# Fitting a nanobody to flavin reductase

How does a binder hold a surface where greasy and charged groups sit side by side? This site on a flavin reductase from Eubacteriales mixes tyrosines, leucines and a tryptophan with lysines, arginine and aspartates, spread over helices, loops and strands. Covering its nonpolar atoms means also accommodating charges that would otherwise stay in water.

The binder is a nanobody (VHH) of 121 residues. Every structure here, and every gain, loss or tie, is a computational estimate rather than a measurement.

Target sequence: MAEFKNAEEMLKNYTTHGCFVVAGERPNVMTASWGFFGEMWGKKVVVVPVRDSRFTKGIIDEKQEFTLCVPFGDKYKKELLYCGTKSGRDCDKVKDLSLKITPAKKVNTYVIDGCGAYYECKVLQVMNFSGQEISPFVKKAYGEKPDYHNFYFAEIVEEY

Starting nanobody: QVQLQESGGGLVQAGGSLRLSCAASRSIRNVLGNNWYRQPPGMQRELVATIIKDVFTLYADSVKGRFTISRDRARNTVYLQMNSLKPEDTGVYYCNAVSRANPFSREEDYWGQGTQVTVSS

Predicted starting complex, target first:
């Protein structure tokens, strides 16, 4: 069974400032404030929810690869806020924030320098609420104009 | 239903100052961010300044050090202080607010109709 390095810090970020999700060649950067990780299908898997409206969704659907970059503590707190609020459709977040990036080792995109942990991911499966009966709890959480998430189950192919 | 109204535009000499205001007709719930854009003559609209949750500001390189975005929550108004104006700052300035009814709702954009800023040399 594979061991997750920095699992506690990943969980902290999901409840605080989030993590960077990096995809594509420019690259595009968004913030994910939710996630799951574990073992599934005999593989080390992360599940990253991405809102239907996010520019990043189209990029991951096409490329089937992304990285998760986990800042520790308050590192990049303001940058995570910006990346969680602005759409890559309308701006270049790497340029806007002067982020330093390095090519990923196993996937065709980048990582953001200065994070404490990195996960390079290849998509295995996407799941969403389409065609599903949605529980009262989930309906209430999303409200009248819901921006439902798509759940990307991805194998971690490199971790450092 | 919510209307944004810009004011404070006009004609000014190079080196001068203007203060733009963006007033909302009523309070917008759960504002995520406020932006100023401009559209120079014959050019595409570009982001000038952003303020997010009163803790983060970002400026276009061309205006850094000269422009300041601020928000007065009590008056439902966002300001753009523009100092040391240059002819290239000429354009129509638009304010924008982005909100979300709850954390998982789709975003809603609110736009003003624009105010003209003309900087003569």
């Amino acid at each position: 069974m594979a061991e997750f390095k920095n699992a506690e810090e990943m969980l902290k970020n999901y409840t605080t400032h989030g993590c960077f999700v990096v995809a594509g060649e420019r690259p595009n950067v968004m913030t994910a404030s939710w996630g799951f990780f574990g073992e599934m299908w005999g593989k080390k898997v992360v599940v990253v929810p991405v809102r239907d409206s996010r520019f990043t969704k189209g990029i991951i659907d096409e490329k089937q690869e992304f990285t998760l970059c986990v800042p520790f503590g308050d590192k990049y707190k303001k940058e995570l806020l910006y990346c969680g609020t602005k759409s890559g459709r309308d701006c270049d977040k790497v340029k806007d924030l002067s982020l330093k990036i390095t090519p990923a080792k196993k996937v065709n995109t980048y990582v953001i320098d200065g994070c404490g942990a990195y996960y390079e991911c290849k998509v295995l499966q996407v799941m969403n609420f389409s065609g599903q009966e949605i529980s009262p709890f989930v309906k209430k959480a999303y409200g009248e104009k819901p921006d439902y998430h798509n759940f990307y189950f991805a194998e971690i192919v490199e971790e450092y | 239903q919510v209307q944004l109204q810009e004011s404070g535009g006009g004609l000014v000499q190079a080196g001068g100052s203007l203060r733009l205001s963006c007033a909302a007709s009523r309070s917008i719930r759960n504002v995520l961010g406020n932006n100023w854009y401009r559209q120079p003559p014959g050019m595409q609209r570009e982001l000038v300044a952003t303020i997010i949750k009163d803790v983060f500001t970002l400026y276009a390189d061309s205006v850094k050090g000269r422009f300041t975005i601020s928000r007065d929550r009590a008056r439902n108004t966002v300001y753009l202080q523009m100092n040391s104006l240059k002819p290239e700052d000429t354009g129509v300035y638009y304010c924008n607010a982005v909100s979300r009814a709850n954390p998982f709702s789709r975003e809603e954009d609110y736009w003003g109709q624009g105010t003209q800023v003309t900087v003569s040399s």

Residues are numbered sequentially along each chain, not by an antibody convention. Each mutant is made from, and compared with, the best design so far, called the parent.

## CDR2 and the helical face

What does F56V do in the nanobody's CDR2? It is expected to make little difference, so the parent stays. Phe56 lies against the target's Lys78, Tyr82 and Leu97, while valine reaches Lys78 and Leu81. The nanobody's Asn102 also loses a hydrogen bond to the target backbone. A smaller nonpolar side chain appears adequate here.

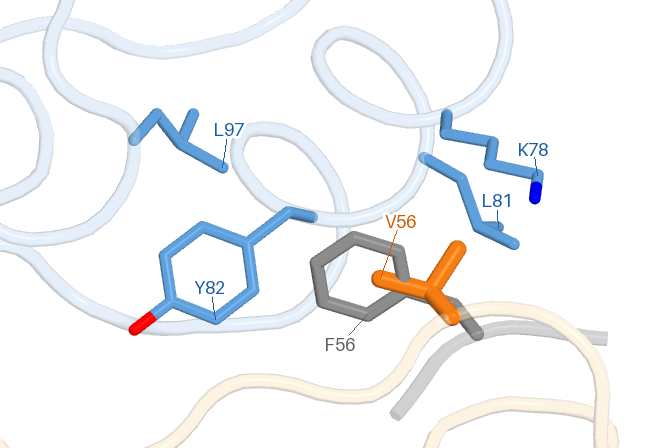
F56V beside target Lys78, Leu81, Tyr82 and Leu97, with the old side chain gray, the new one orange and the target's residues blue. These views use one predicted model apiece and draw its polar contacts as dashes; only those that persist from model to model count as bonds in the text.

How does I52M, in the same loop, fare? This change is expected to help, and the mutant becomes the parent. Methionine keeps isoleucine's contacts with target Leu81 and Tyr82 but leaves Thr85, which the nanobody's Leu32 now covers. Framework residues Tyr37 and Leu47 engage Tyr82 as Phe56 and Leu58 release it, and Asn35 loses its hydrogen bond to target Lys86. The flexible, unbranched chain may let the nanobody settle differently against the helix.

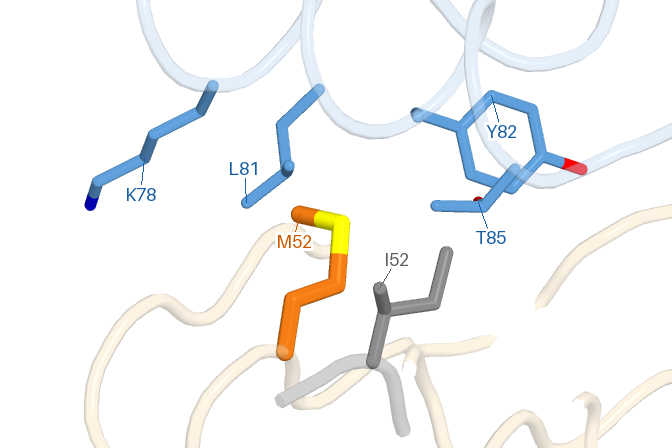
I52M with target Lys78, Leu81, Tyr82 and Thr85.

## CDR3, CDR1 and the span of the site

What follows from F104Q in CDR3? It is expected to hurt badly. The parent's Phe104 nestles among target Trp34, Ala141, Tyr142 and His149, while its backbone hydrogen-bonds to Arg51 and Asp147. With glutamine, no reliable binding arrangement emerges. A flexible polar amide is probably a poor substitute for a flat ring in this largely aromatic pocket.

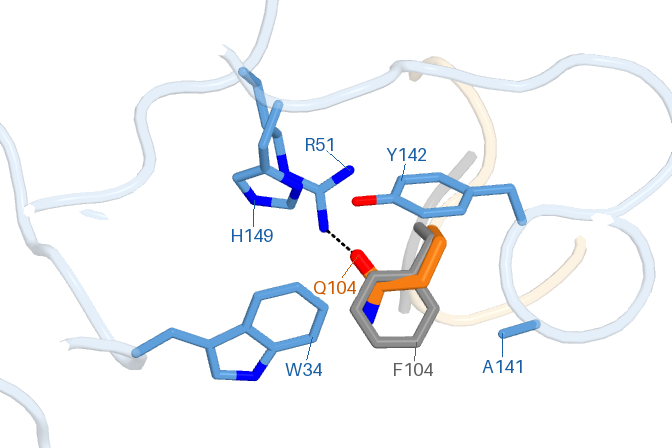
F104Q with target Trp34, Arg51, Ala141, Tyr142 and His149.

What about G33M in CDR1 together with T57I in CDR2? The pair is expected to help, and both changes carry forward. Gly33 makes no lasting contact, whereas methionine spreads across target Tyr82, Thr85 and Lys86. Position 57 keeps its backbone hydrogen bond to target Lys78. In CDR3, Val98 gains contact with the target's Thr85, and Ser105 and Glu107 with its Arg51. Filling the space beside glycine is a plausible explanation, though neither change is tested alone.

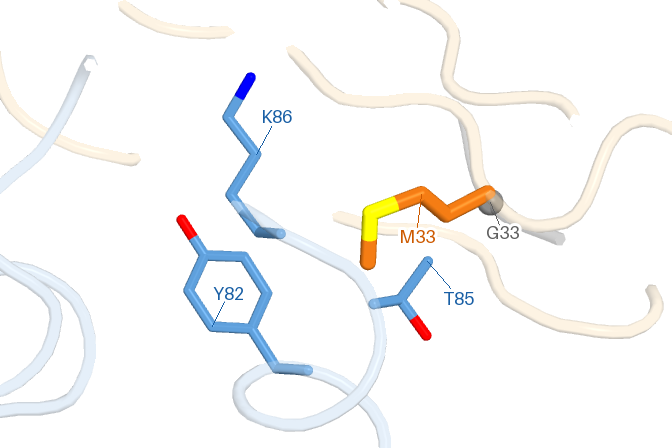
G33M with target Tyr82, Thr85 and Lys86.

Does A101E in CDR3 alter the prediction? It is expected to be about neutral and is not kept. Neither alanine nor glutamate makes steady contact with the target, so the added charge probably stays in water.

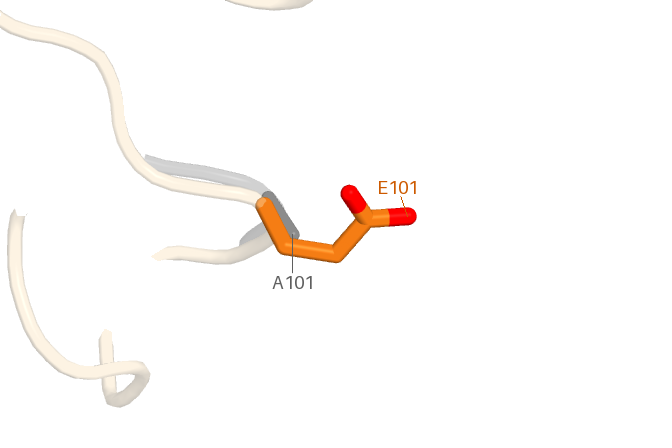
A101E, with no target residue near enough to be drawn.

How does CDR2 respond to I57E with L58A? These changes are expected to hurt severely. In the parent, the Ile57 backbone and the Leu58 side chain both meet target Lys78; the mutant cannot be placed with confidence. Alanine removes nonpolar surface, and glutamate brings charge near target Glu79. Either could be responsible.

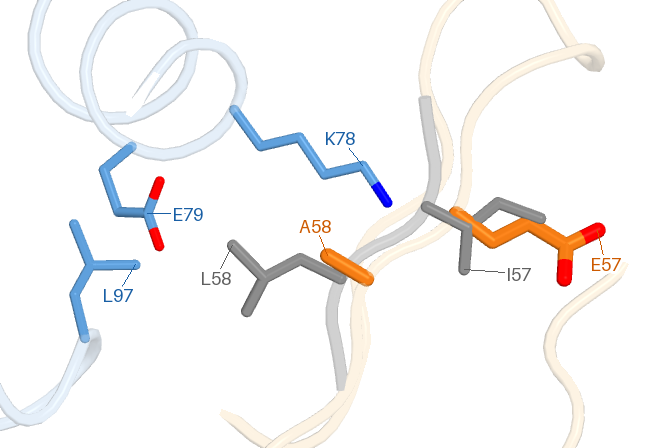
L58A and I57E laid onto the parent's pose, with target Lys78, Glu79 and Leu97.

What happens when L32A in CDR1 joins R100M in CDR3? The combination is expected to hurt greatly, leaving no dependable model of the complex. Leu32 normally covers target Thr85, and Arg100 sits close to the like charge of target Arg51. Removing that apparent repulsion does not rescue the mutant. Either the leucine's bulk matters, or the arginine has a role its contacts do not reveal, or both.

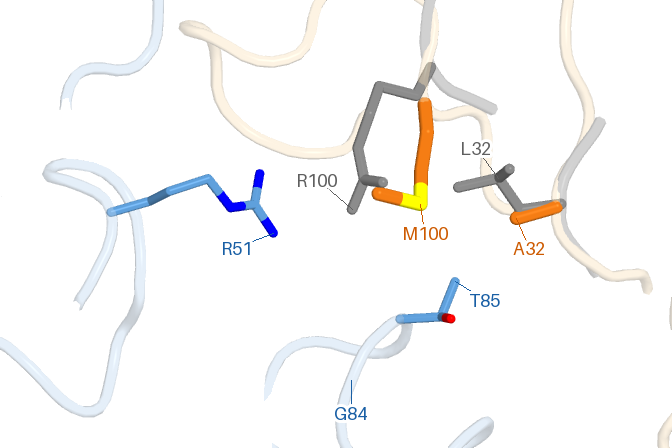
R100M and L32A laid onto the parent's pose, with target Arg51, Gly84 and Thr85.

Where do F104H and S105D leave CDR3? No real difference is expected, and the parent is retained. Histidine keeps the contacts with target Trp34, Ala141 and Tyr142 and the backbone bond to Asp147, losing His149 but hydrogen-bonding to Arg51. Asp105 only grazes the target, lacking serine's backbone bond to Arg51, and the nanobody's Glu107 loses its salt bridge there. Set beside the glutamine result, this suggests that a flat ring suits the pocket even when it is polar.

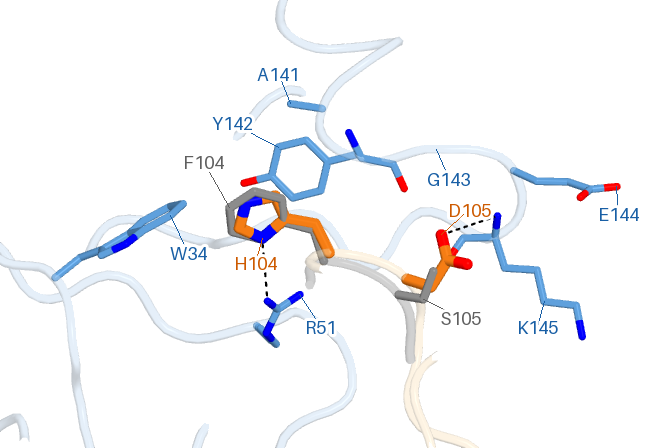
F104H and S105D with target Trp34, Arg51, Ala141, Tyr142 and Lys145.

## Along the helix from Lys77 to Lys86

What is the effect of L32F and M33L in CDR1? Together they are expected to hurt a great deal. Phe32 still touches target Thr85, but Leu33 merely brushes it and gives up methionine's reach to Tyr82 and Lys86. The nanobody's Met52 and Lys53 also lose helix contacts, and new CDR3 bonds do not compensate. Branched leucine may fit poorly, or the larger ring may push the loop away.

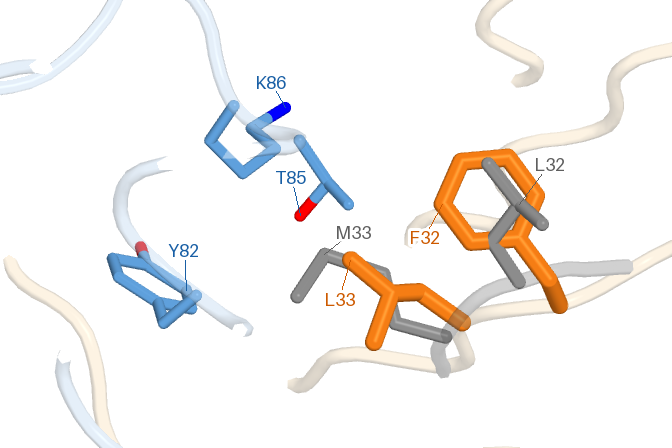
M33L and L32F with target Tyr82, Thr85 and Lys86.

How does N96G, at the base of CDR3, turn out? This single change is expected to hurt heavily. The nanobody's Asn96 hydrogen-bonds to target Lys86, and with glycine no convincing complex is found. The lysine may need that polar partner, although glycine could also loosen the strand that supports the loop.

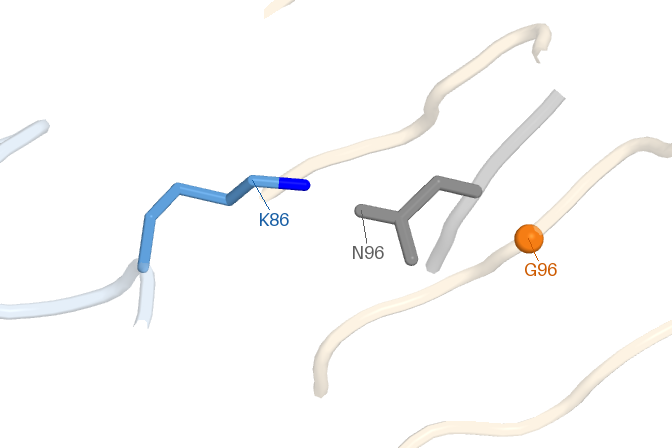
N96G with target Lys86.

What does M52I do now that the parent carries Met33? Restoring isoleucine is expected to hurt, so methionine remains. The side chain trades target Lys78 for Thr85 while keeping Leu81 and Tyr82, and the nanobody shifts. Its Asn35 and Tyr37 bond to target Lys86 and its Phe56 regains Tyr82, but Leu32 leaves Thr85, and Met33 and Tyr37 leave Tyr82. Methionine is thus favored in both backgrounds, perhaps because it leaves room for CDR1 at Thr85.

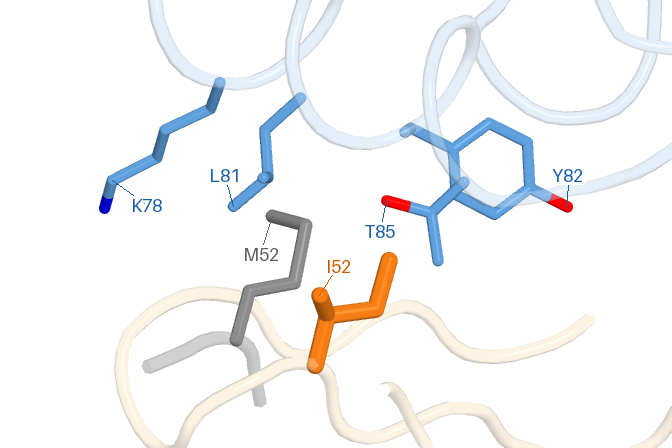
M52I with target Lys78, Leu81, Tyr82 and Thr85.

How do F56E in CDR2 and D109W in CDR3 fare? They are expected to hurt sharply. Glu56 forms a salt bridge with target Lys77 and still touches Leu81. Trp109 lies against target Lys86, Ser87 and Asp90, ending aspartate's repulsion with Asp90 but also its salt bridge to Lys86. The nanobody's Ser105 and Glu107 lose their bonds to target Arg51, while Tyr37 gains one to Lys86 and Pro103 one to Arg51. The new salt bridge may not repay the lost one, or charge may sit poorly beside Leu81; the pair cannot separate these causes.

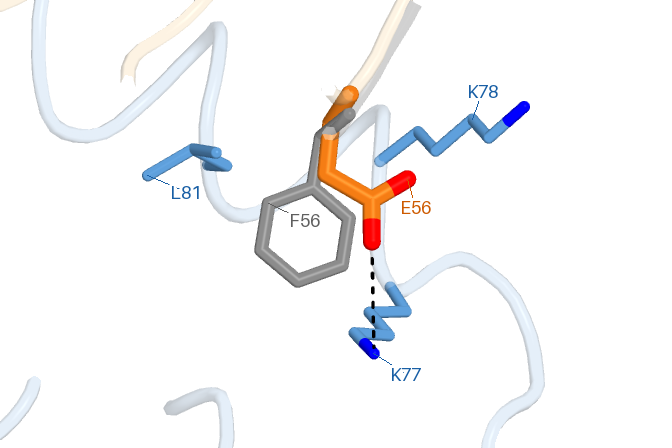
F56E with target Lys77, Lys78 and Leu81.

## The edge of CDR2 and the tip of CDR3

What comes of L58M in CDR2 with E107G in CDR3? The mutant is expected to help and takes over as parent. Leu58 touches only target Lys78, while methionine extends to Tyr82 and Leu97 too. Gly107 gives up salt bridges to target Arg51 and Arg54 but escapes the like charge of Asp147. The nanobody's Arg106 now pairs with target Asp52 and bonds to the Lys145 backbone, and Pro103 replaces Ser105 as a backbone partner for Arg51. Better helix coverage, a more relaxed CDR3, or both could account for the gain.

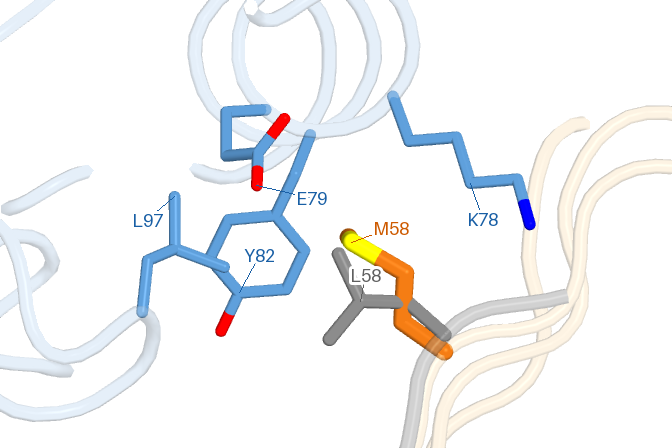
L58M with target Lys78, Glu79, Tyr82 and Leu97.

What about I57S in CDR2 alongside R100Q in CDR3? These changes are expected to hurt considerably. Serine preserves the backbone bond to target Lys78, and glutamine hardly reaches target Arg51. Yet the nanobody's Arg106 loses its hold on target Asp52, Lys145 and Asp147. The contacts at the changed positions do not explain this, so an indirect effect on loop shape is possible.

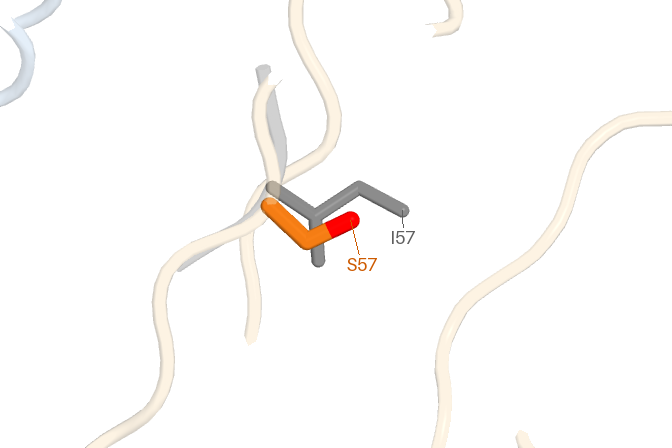
I57S, which has no target residue close enough to be shown.

How does CDR3 respond to F104L with R106S? This pair is expected to hurt, and the parent stands. Leucine keeps target Trp34, Ala141, Tyr142 and the Asp147 backbone bond, but misses His149. Serine scarcely meets Asp147 and loses arginine's bonds to target Asp52 and Lys145. The nanobody's Thr50 also leaves target Tyr82. Since the histidine mutant loses His149 without an overall penalty, removing the arginine is a plausible cause, though the missing ring may contribute.

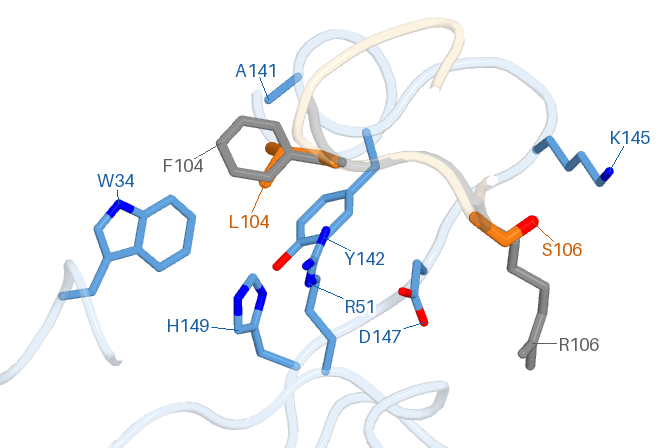
F104L and R106S with target Trp34, Arg51, Ala141, Tyr142, Lys145, Asp147 and His149.

What do P103D and F104A do in the same loop? They are expected to hurt profoundly, and no trustworthy placement is found. In the parent, the Pro103 backbone bonds to target Arg51 and Phe104 fills the pocket. Alanine probably leaves that pocket empty, while replacing proline may make the turn floppier.

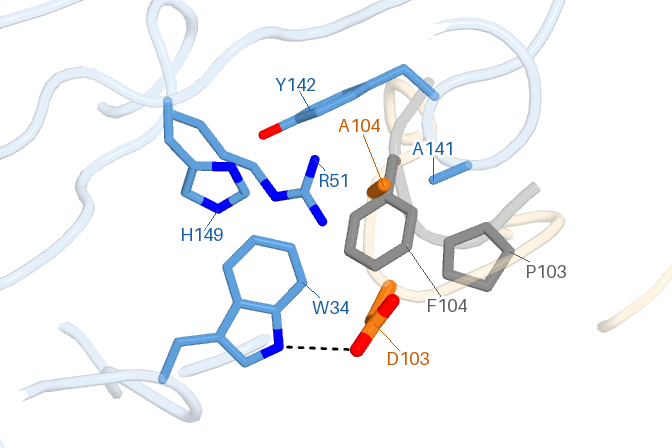
F104A and P103D with target Trp34, Arg51, Ala141, Tyr142 and His149.

## The whole interface

The best design carries G33M, I52M, T57I, L58M and E107G. It is predicted to be far better than the starting nanobody, with moderate confidence in the modelled interface.

Final nanobody: QVQLQESGGGLVQAGGSLRLSCAASRSIRNVLMNNWYRQPPGMQRELVATIMKDVFIMYADSVKGRFTISRDRARNTVYLQMNSLKPEDTGVYYCNAVSRANPFSRGEDYWGQGTQVTVSS

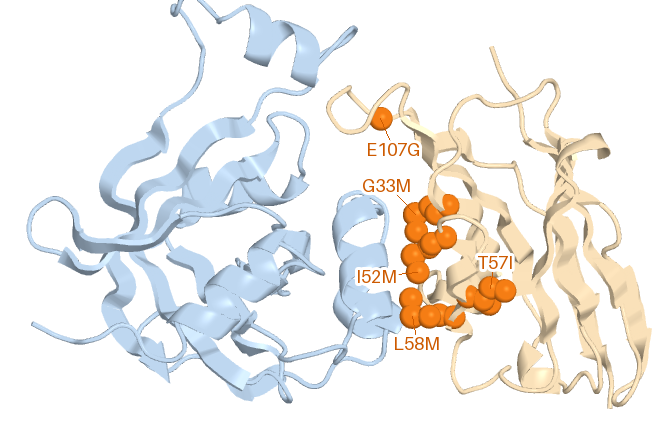
The final complex, with the target pale blue, the nanobody pale orange and the side chains that differ from the start as orange spheres.

Against the target's helical face of Lys78, Leu81, Tyr82 and Thr85, the predictions favor long, flexible nonpolar side chains. The evidence is clearest for methionine at nanobody position 52, while Met33 and Met58 each arrive with a second change. Leu32, Ile57 and the framework's Tyr37 and Leu47 complete this side, and position 56 accepts valine in the starting design. Target Lys86 is best left with its polar partners, the nanobody's Asn96 and Asp109.

At the pocket around target Trp34 and Tyr142, the predictions favor a flat ring at nanobody position 104, flanked by Pro103 and by Arg106 reaching target Asp52. They argue against glutamine at 104 and glycine at 96. Less certainly, because the changes come in pairs, they discourage shrinking positions 32, 58 or 104, making 56 or 57 acidic, and replacing Arg100 merely because it sits near a like charge.